Fitting a nanobody to an AlpA family phage regulatory protein

The surface covered by this binder lies on an AlpA family phage regulatory protein. It spans several short helices and their neighbouring loops, mixing hydrophobic side chains with polar and charged ones.

Target sequence: MAKETIPTSGMIRPKRLAELLGVSESTIWRKAKNGTLPRPVKLSERVAAFDAVEINRWLAERREVA

The binder is a nanobody, a single antibody domain with three variable loops called CDR1, CDR2 and CDR3.

Starting sequence: QLQLQESGPGLVKPSETLSLTCTVSGGSVSSRGSVDGWIRQPPGKGLEWIGHIYYNGATYYNPSLENRVTISVDTSKNQFSLKLSSVTAADTAVYYCARDSYSDYSDKYEYYRGQGTLVTVSS

Predicted starting complex, target first:
């Protein structure tokens, strides 16, 4: 089991987010498209990633509304 | 049916460590697609997230608290926990454990929260 503290800033690649959650990478993309996860930021023409602050604030906000 | 229940002391002395446990029933701690964590609400104020632990064990903490917070999992007891060190009166709040669940097979967002437990920091 990885014992890692994710930094409060930086980018999380879709594959890494899938690993964090234990879901498939295609599920990450589907949920970003349908609004259950924030949309990724394009880093280049072929590379996208999620902002770590945005992802974790998104989770926090969902908990605060529930 | 998944349920989360907070437990721990309701009174903690200043400078000591606040320690809470969340017991998961109707499901497993560290389930696939799950992010387990803690939030709190100080008296008369809004909810504040504290941190969470991902399915794979990685943690993410609120920057304002990160040097005092540890979230961990005990799979043998089906629990996850919060430790917040060096508490002051500002840490008095209702503390909730919570789970966000993401499924490979559903587009629905599932969110579970415990009933909350008041922790008072007082001499």
């Amino acid at each position: 089991m990885a014992k890692e503290t994710i930094p409060t800033s930086g980018m999380i690649r879709p594959k890494r987010l899938a690993e964090l959650l234990g879901v498939s990478e295609s599920t990450i993309w589907r949920k970003a498209k349908n609004g259950t996860l924030p949309r990724p930021v394009k880093l280049s023409e072929r590379v996208a990633a999620f902002d770590a602050v945005e992802i974790n604030r998104w989770l926090a906000e969902r908990r605060e509304v529930a | 049916q998944l349920q989360l229940q907070e437990s721990g002391p309701g009174l903690v002395k200043p400078s000591e460590t606040l320690s809470l446990t969340c017991t998961v029933s109707g499901g497993s701690v560290s389930s696939r697609g799950s992010v387990d964590g803690w939030i709190r609400q100080p008296p008369g104020k809004g909810l504040e997230w504290i941190g969470h632990i991902y399915y794979n064990g990685a943690t993410y903490y609120n920057p304002s608290l990160e040097n005092r917070v540890t979230i961990s999992v005990d799979t043998s007891k089906n629990q996850f926990s919060l430790k917040l060190s060096s508490v002051t009166a500002a840490d008095t709040a209702v503390y909730y454990c919570a789970r966000d669940s993401y499924s490979d097979y559903s587009d629905k967002y599932e969110y579970y929260r415990g009933q909350g437990t008041l922790v008072t920091v007082s001499s």

Residues are numbered sequentially along each chain, not by an antibody scheme. Each step mutates the best design so far, the incumbent, and is ranked against it. All structures and outcomes here are model predictions, and none comes from an experiment.

Q: What do N56→S and G57→R do together in the binder's CDR2?

A: Predicted affinity is about the same, and the starting design remains the incumbent. Neither version can be placed reliably on the target, so contacts offer no explanation.

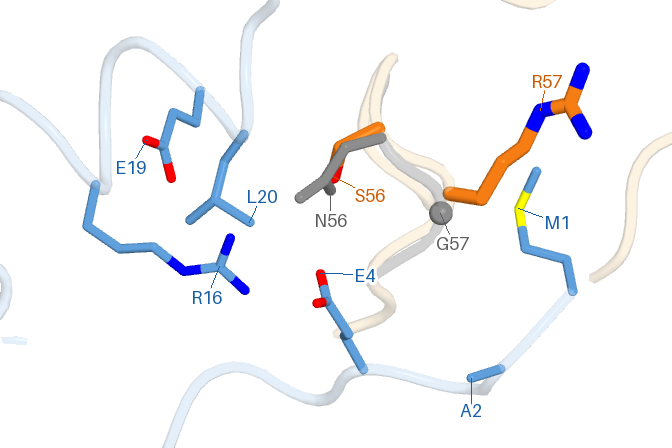
N56→S and G57→R near target E4, R16, E19 and L20, with old side chains gray, new ones orange and target residues blue. These views use one predicted model apiece and draw its polar contacts as dashes; a bond that most other predictions lack is treated as absent in the text.

Q: How does Y54→E, which trades a CDR2 ring for an acid, fare?

A: It ranks lower and is dropped. Losing a hydrophobic ring may be the cost, but the binding pose is uncertain both before and after.

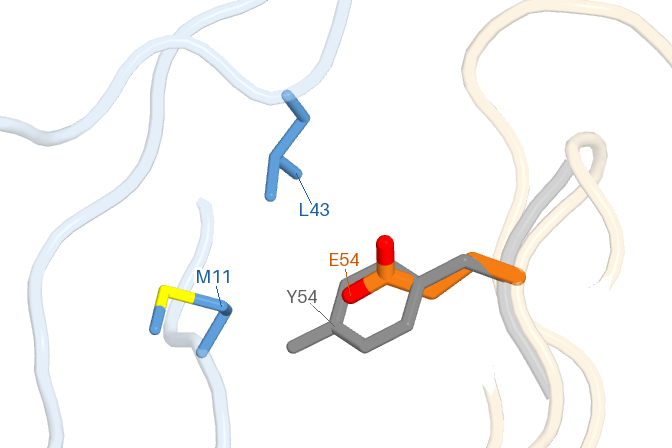
Y54→E with target M11 and L43, the old binder laid onto the new pose.

Q: What happens with D100→T in CDR3?

A: The predicted effect is positive, and this variant becomes the incumbent. The binder now takes a defined position, with its T100 hydrogen bonding to target R63 and the backbone of target L59. Threonine keeps a polar group while shedding the charge, which probably makes it easier to bury beside a leucine.

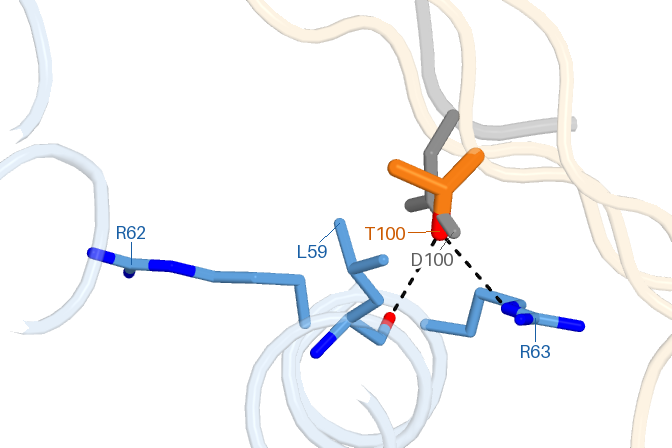
D100→T beside target L59, R62 and R63.

Q: And Y111→R, toward the end of CDR3?

A: This is expected to enhance affinity and is carried forward. The tyrosine lies against target R62 and R63 and hydrogen bonds to R62, whereas the arginine bonds to the backbone of target A60. Elsewhere, contacts with target R63 and E64 give way to new ones with T5, T36 and L59. Arginine suits the exposed carbonyls at a helix end, though the wider rearrangement may matter as much.

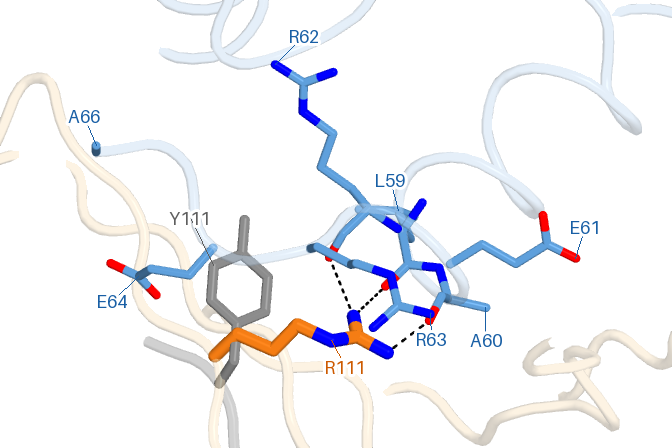
Y111→R with target A60, E61, R62 and R63.

Q: What does Y60→M do in CDR2?

A: Predicted affinity is much lower, so the tyrosine stays. Binder Y60 rests against target I6, T8, A52 and N56 and hydrogen bonds to the T8 backbone. Methionine keeps most of that packing, exchanging target A52 for I12, but loses the bond. The site seems to favor a rigid ring with a polar tip, and a new bond from binder R111 to the target W58 backbone does not compensate.

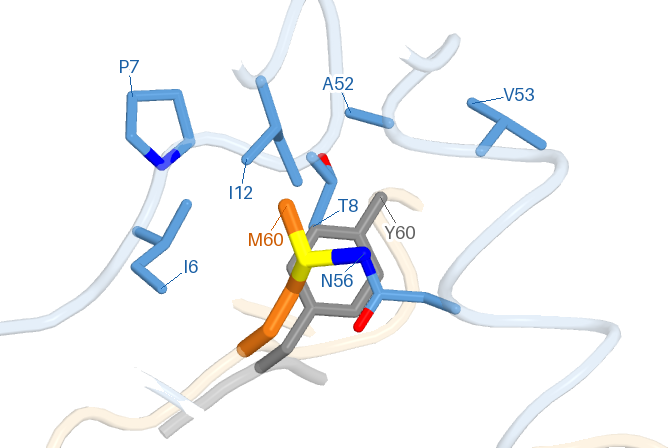
Y60→M among target I6, T8, I12, A52 and N56.

Q: How does a larger CDR2 ring, Y55→W, compare?

A: The predicted effect is negative, and the incumbent stands. Tryptophan keeps the tyrosine's contacts with target L21 and G22 and adds a hydrogen bond to the L20 backbone. However, the binder loses contacts with target E4, T5 and A52, and its R113 comes close to the like-charged target R62. These costs may outweigh the gains, which include extra backbone bonds from binder R111.

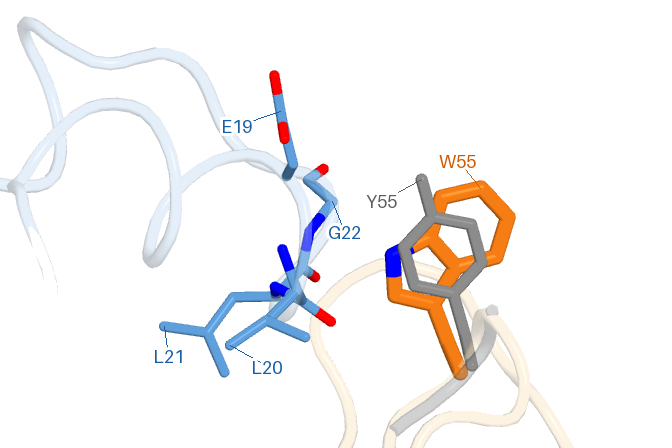
Y55→W next to target E19, L20, L21 and G22.

Q: What about A58→V, also in CDR2?

A: It is expected to reduce affinity and is set aside. Alanine tucks against target E4 and I6. Valine meets target L20 instead, and the neighbouring binder T59 loses a hydrogen bond to the target E4 backbone. The branched side chain probably takes up too much room beside the target's N-terminal segment.

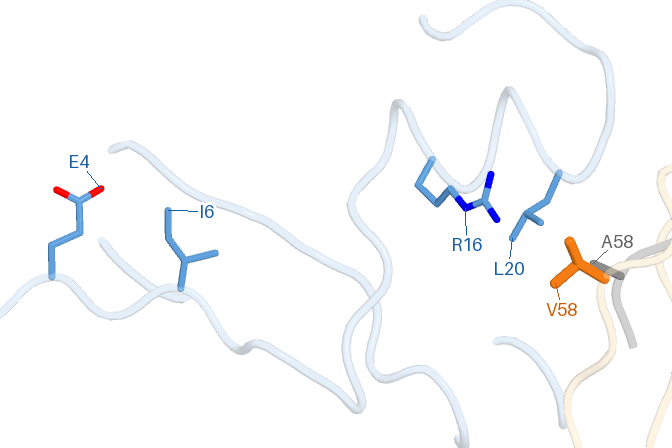
A58→V with target E4, I6, R16 and L20.

Q: What follows from removing a CDR2 hydroxyl with Y55→F?

A: The mutation is predicted to be tolerated, with no clear gain, so the incumbent is unchanged. Phenylalanine covers target L21 and G22 as tyrosine does. Its backbone also bonds to that of target L20, and binder Y54 reaches target L17. The hydroxyl appears dispensable here.

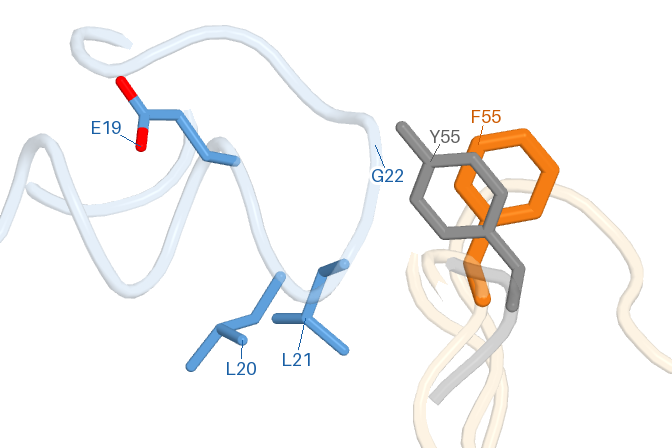
Y55→F beside target L20, L21 and G22.

Q: How do Y60→N in CDR2 and D104→S in CDR3 fare as a pair?

A: They are predicted to be severely damaging, and neither is kept. In the incumbent, binder Y60 sits between the target's N-terminal segment and a helix, while binder D104 touches target V23 and hydrogen bonds with S24, T27 and R30. The variant has no dependable pose. Shortening both side chains may undo two anchors, but this step cannot divide the blame.

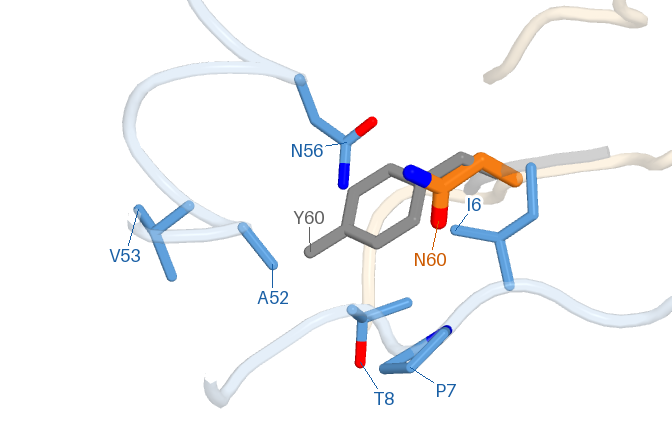
Y60→N with target I6, T8, A52 and N56.

Q: What does removing a CDR3 side chain with K108→G do?

A: Predicted affinity is higher, making this the new incumbent. Both residues hydrogen bond to target K31 through their own backbone, so that contact needs no side chain. Glycine may help by removing a positive charge near the target lysine, or by letting the loop turn more easily. Binder Y54, E66 and R111 also gain contacts with target L17, T8 and W58, respectively.

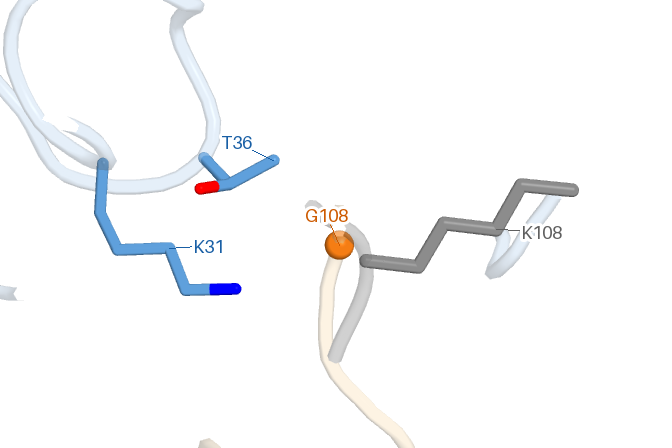
K108→G near target K31 and T36.

Q: How does Y61→W rank, at the end of CDR2?

A: It ranks lower and is not adopted. The tyrosine leans on target T5, whereas tryptophan only grazes T8. Binder T59 also loses its hydrogen bond to target T5, and binder E66 its contact with target T8, suggesting that the larger ring disturbs its surroundings.

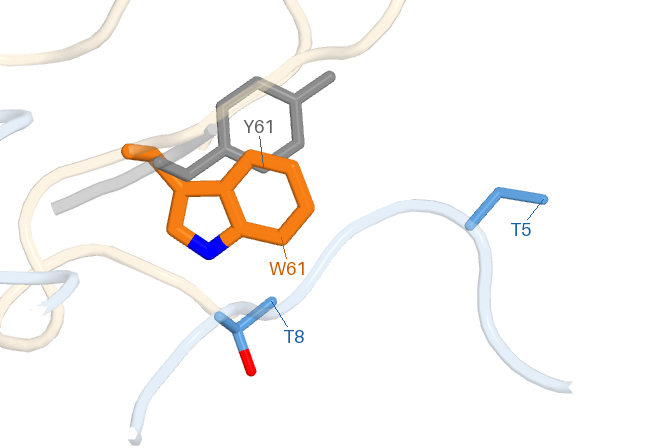
Y61→W with target T5 and T8.

Q: What about an aliphatic residue there, Y61→L?

A: Its predicted effect is negative too, so tyrosine remains. Leucine gives up the packing against target T5 and makes only glancing contact with T8. Hydrophobicity alone does not seem to be enough.

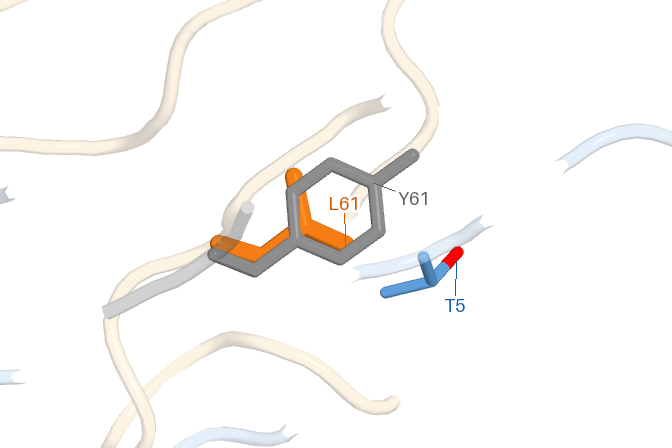
Y61→L beside target T5.

Q: And the shorter, branched Y61→V?

A: Again predicted affinity is lower, and the incumbent holds. Valine likewise leaves target T5 and scarcely reaches T8. With larger and smaller replacements losing the same contact, the likely lesson is that tyrosine's shape fits this spot.

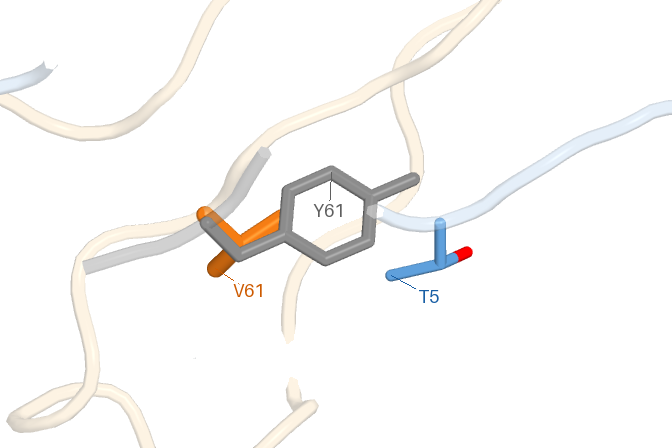
Y61→V beside target T5.

Q: What happens when Y55→I in CDR2 is combined with R111→H in CDR3?

A: The pair ranks far lower and is discarded. Isoleucine merely brushes target E19, L20 and G22, where tyrosine packs against L21 and G22 and shares a backbone bond with L20. Binder Y54 and N56 also let go of target L17 and L20, respectively. Histidine still touches target R62 but lacks arginine's bonds to the W58 and E61 backbones. Either mutation, or both, could account for the drop.

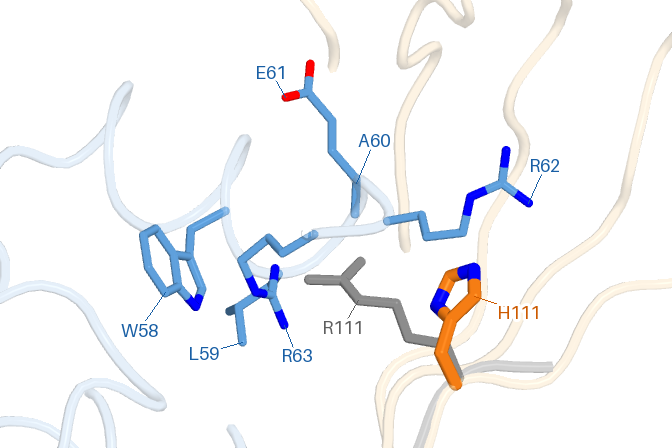
R111→H with target W58, E61 and R62.

Q: How about G33→I in CDR1 together with D104→L in CDR3?

A: This is expected to reduce affinity sharply, and both are left behind. The variant cannot be positioned with confidence. In the incumbent, binder G33 makes a backbone-to-backbone bond with target L21, a close approach that isoleucine might obstruct. Leucine cannot reproduce the aspartate's side-chain bonds to target S24 and T27. Both explanations are plausible, and neither is tested alone.

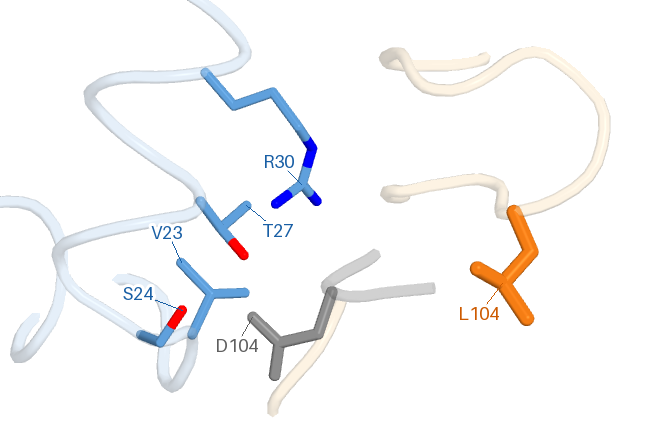
D104→L laid onto the earlier design's pose, with target V23, S24, T27 and R30.

Q: What do Y102→L and R111→Y do together in CDR3?

A: They are predicted to be advantageous, and both enter the incumbent. Leucine keeps the old tyrosine's packing against target K31 and L37, gives up its contacts with T36 and L59, and packs against W58 in place of a hydrogen bond. Binder Y111 lies against target E61 and R62 without arginine's backbone bonds. Binder T100 and Y109 gain packing against target L59 and W58, respectively, so a better nonpolar fit may outweigh the lost hydrogen bonds.

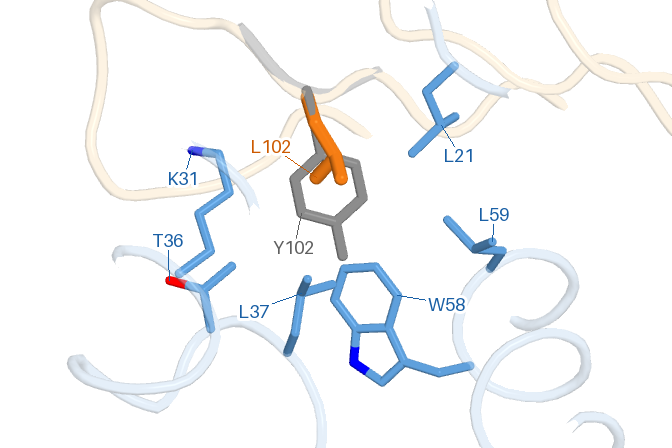
Y102→L among target K31, T36, L37, W58 and L59.

Q: With binder L102 in place, what does Y111→R do?

A: The predicted effect is strongly negative, so Y111 is retained. The ring that rests on target E61 and R62 is gone, and no reliable pose remains to explain the size of the drop. The same mutation ranks higher in the earlier binder carrying Y102 and K108, which suggests that the preference at position 111 depends on the rest of CDR3.

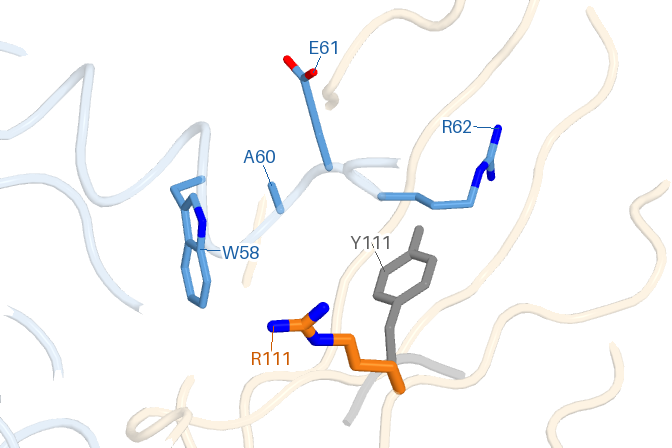
Y111→R laid onto the earlier design's pose, with target W58, A60, E61 and R62.

Q: How does the binder's CDR2 mutation N56→S fare by itself?

A: Predicted affinity is essentially unchanged, and the incumbent keeps asparagine. Both residues touch target L20 and make a backbone-to-backbone hydrogen bond with it, which probably explains why either small polar side chain serves.

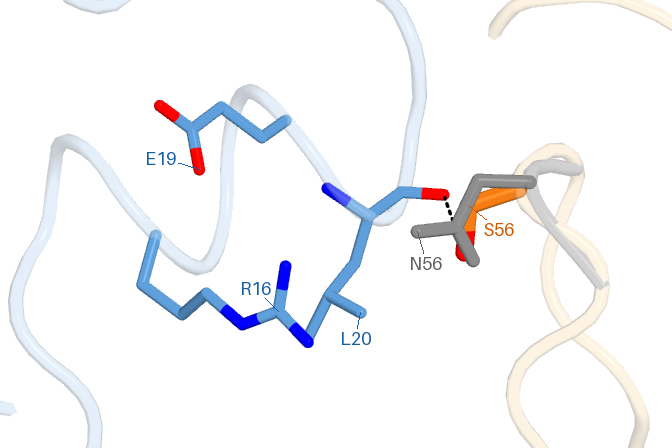
Binder N56→S near target R16, E19 and L20.

Q: What comes of changing two CDR2 neighbours, Y60→H and Y61→L?

A: The variant ranks much lower and is not kept. Histidine touches and hydrogen bonds to target N56 but loses the tyrosine's hold on I6 and T8. Leucine leaves target T5 without finding a stable partner, and binder H52 loses its contacts with target N56 and A60. Together the mutations appear to loosen CDR2 from both the N-terminal segment and the adjacent helix.

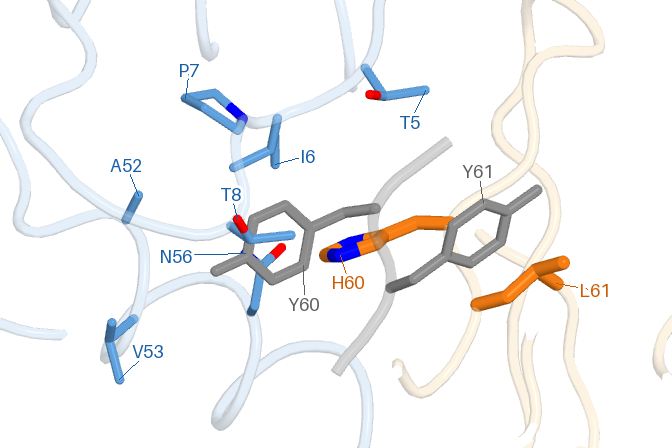
Y60→H and Y61→L with target T5, I6, T8 and N56.

The best design overall differs from the start by D100→T, Y102→L and K108→G, with position 111 back at tyrosine. It ranks far higher than the start, and its interface is predicted with moderate confidence.

Final sequence: QLQLQESGPGLVKPSETLSLTCTVSGGSVSSRGSVDGWIRQPPGKGLEWIGHIYYNGATYYNPSLENRVTISVDTSKNQFSLKLSSVTAADTAVYYCARTSLSDYSDGYEYYRGQGTLVTVSS

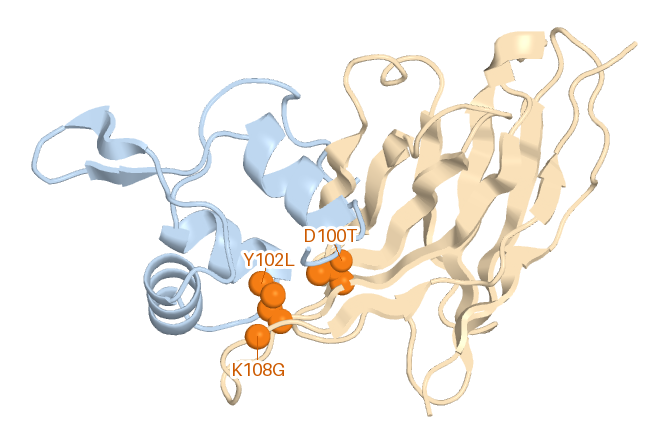
The whole final complex, with the target pale blue, the binder pale orange and side chains that differ from the start as orange spheres.

What does this target want from a binder? In CDR2, the predictions favor aromatic rings around a closely fitting backbone. Binder Y60 bridges target I6, T8 and N56, binder Y61 covers target T5, and a small A58 appears to let binder T59 pair with the target's N-terminal backbone. Binder Y54 meets the hydrophobic patch of target I6, L17, L20, L21 and L59. Binder position 55 accepts tyrosine or phenylalanine, and position 56 asparagine or serine.

In CDR3, they favor a neutral threonine at 100 against target W58 and L59, glycine at 108 beside target K31, and leucine at 102 paired with tyrosine at 111. Binder D104, with its bonds to target S24 and T27, and G33 in CDR1 look worth preserving, although both are changed only alongside other mutations.

The predictions argue against an acid at binder position 54 or 100, extra bulk at 55 or 58, replacing the tyrosines at 60 and 61, and arginine at 111 once 102 is leucine.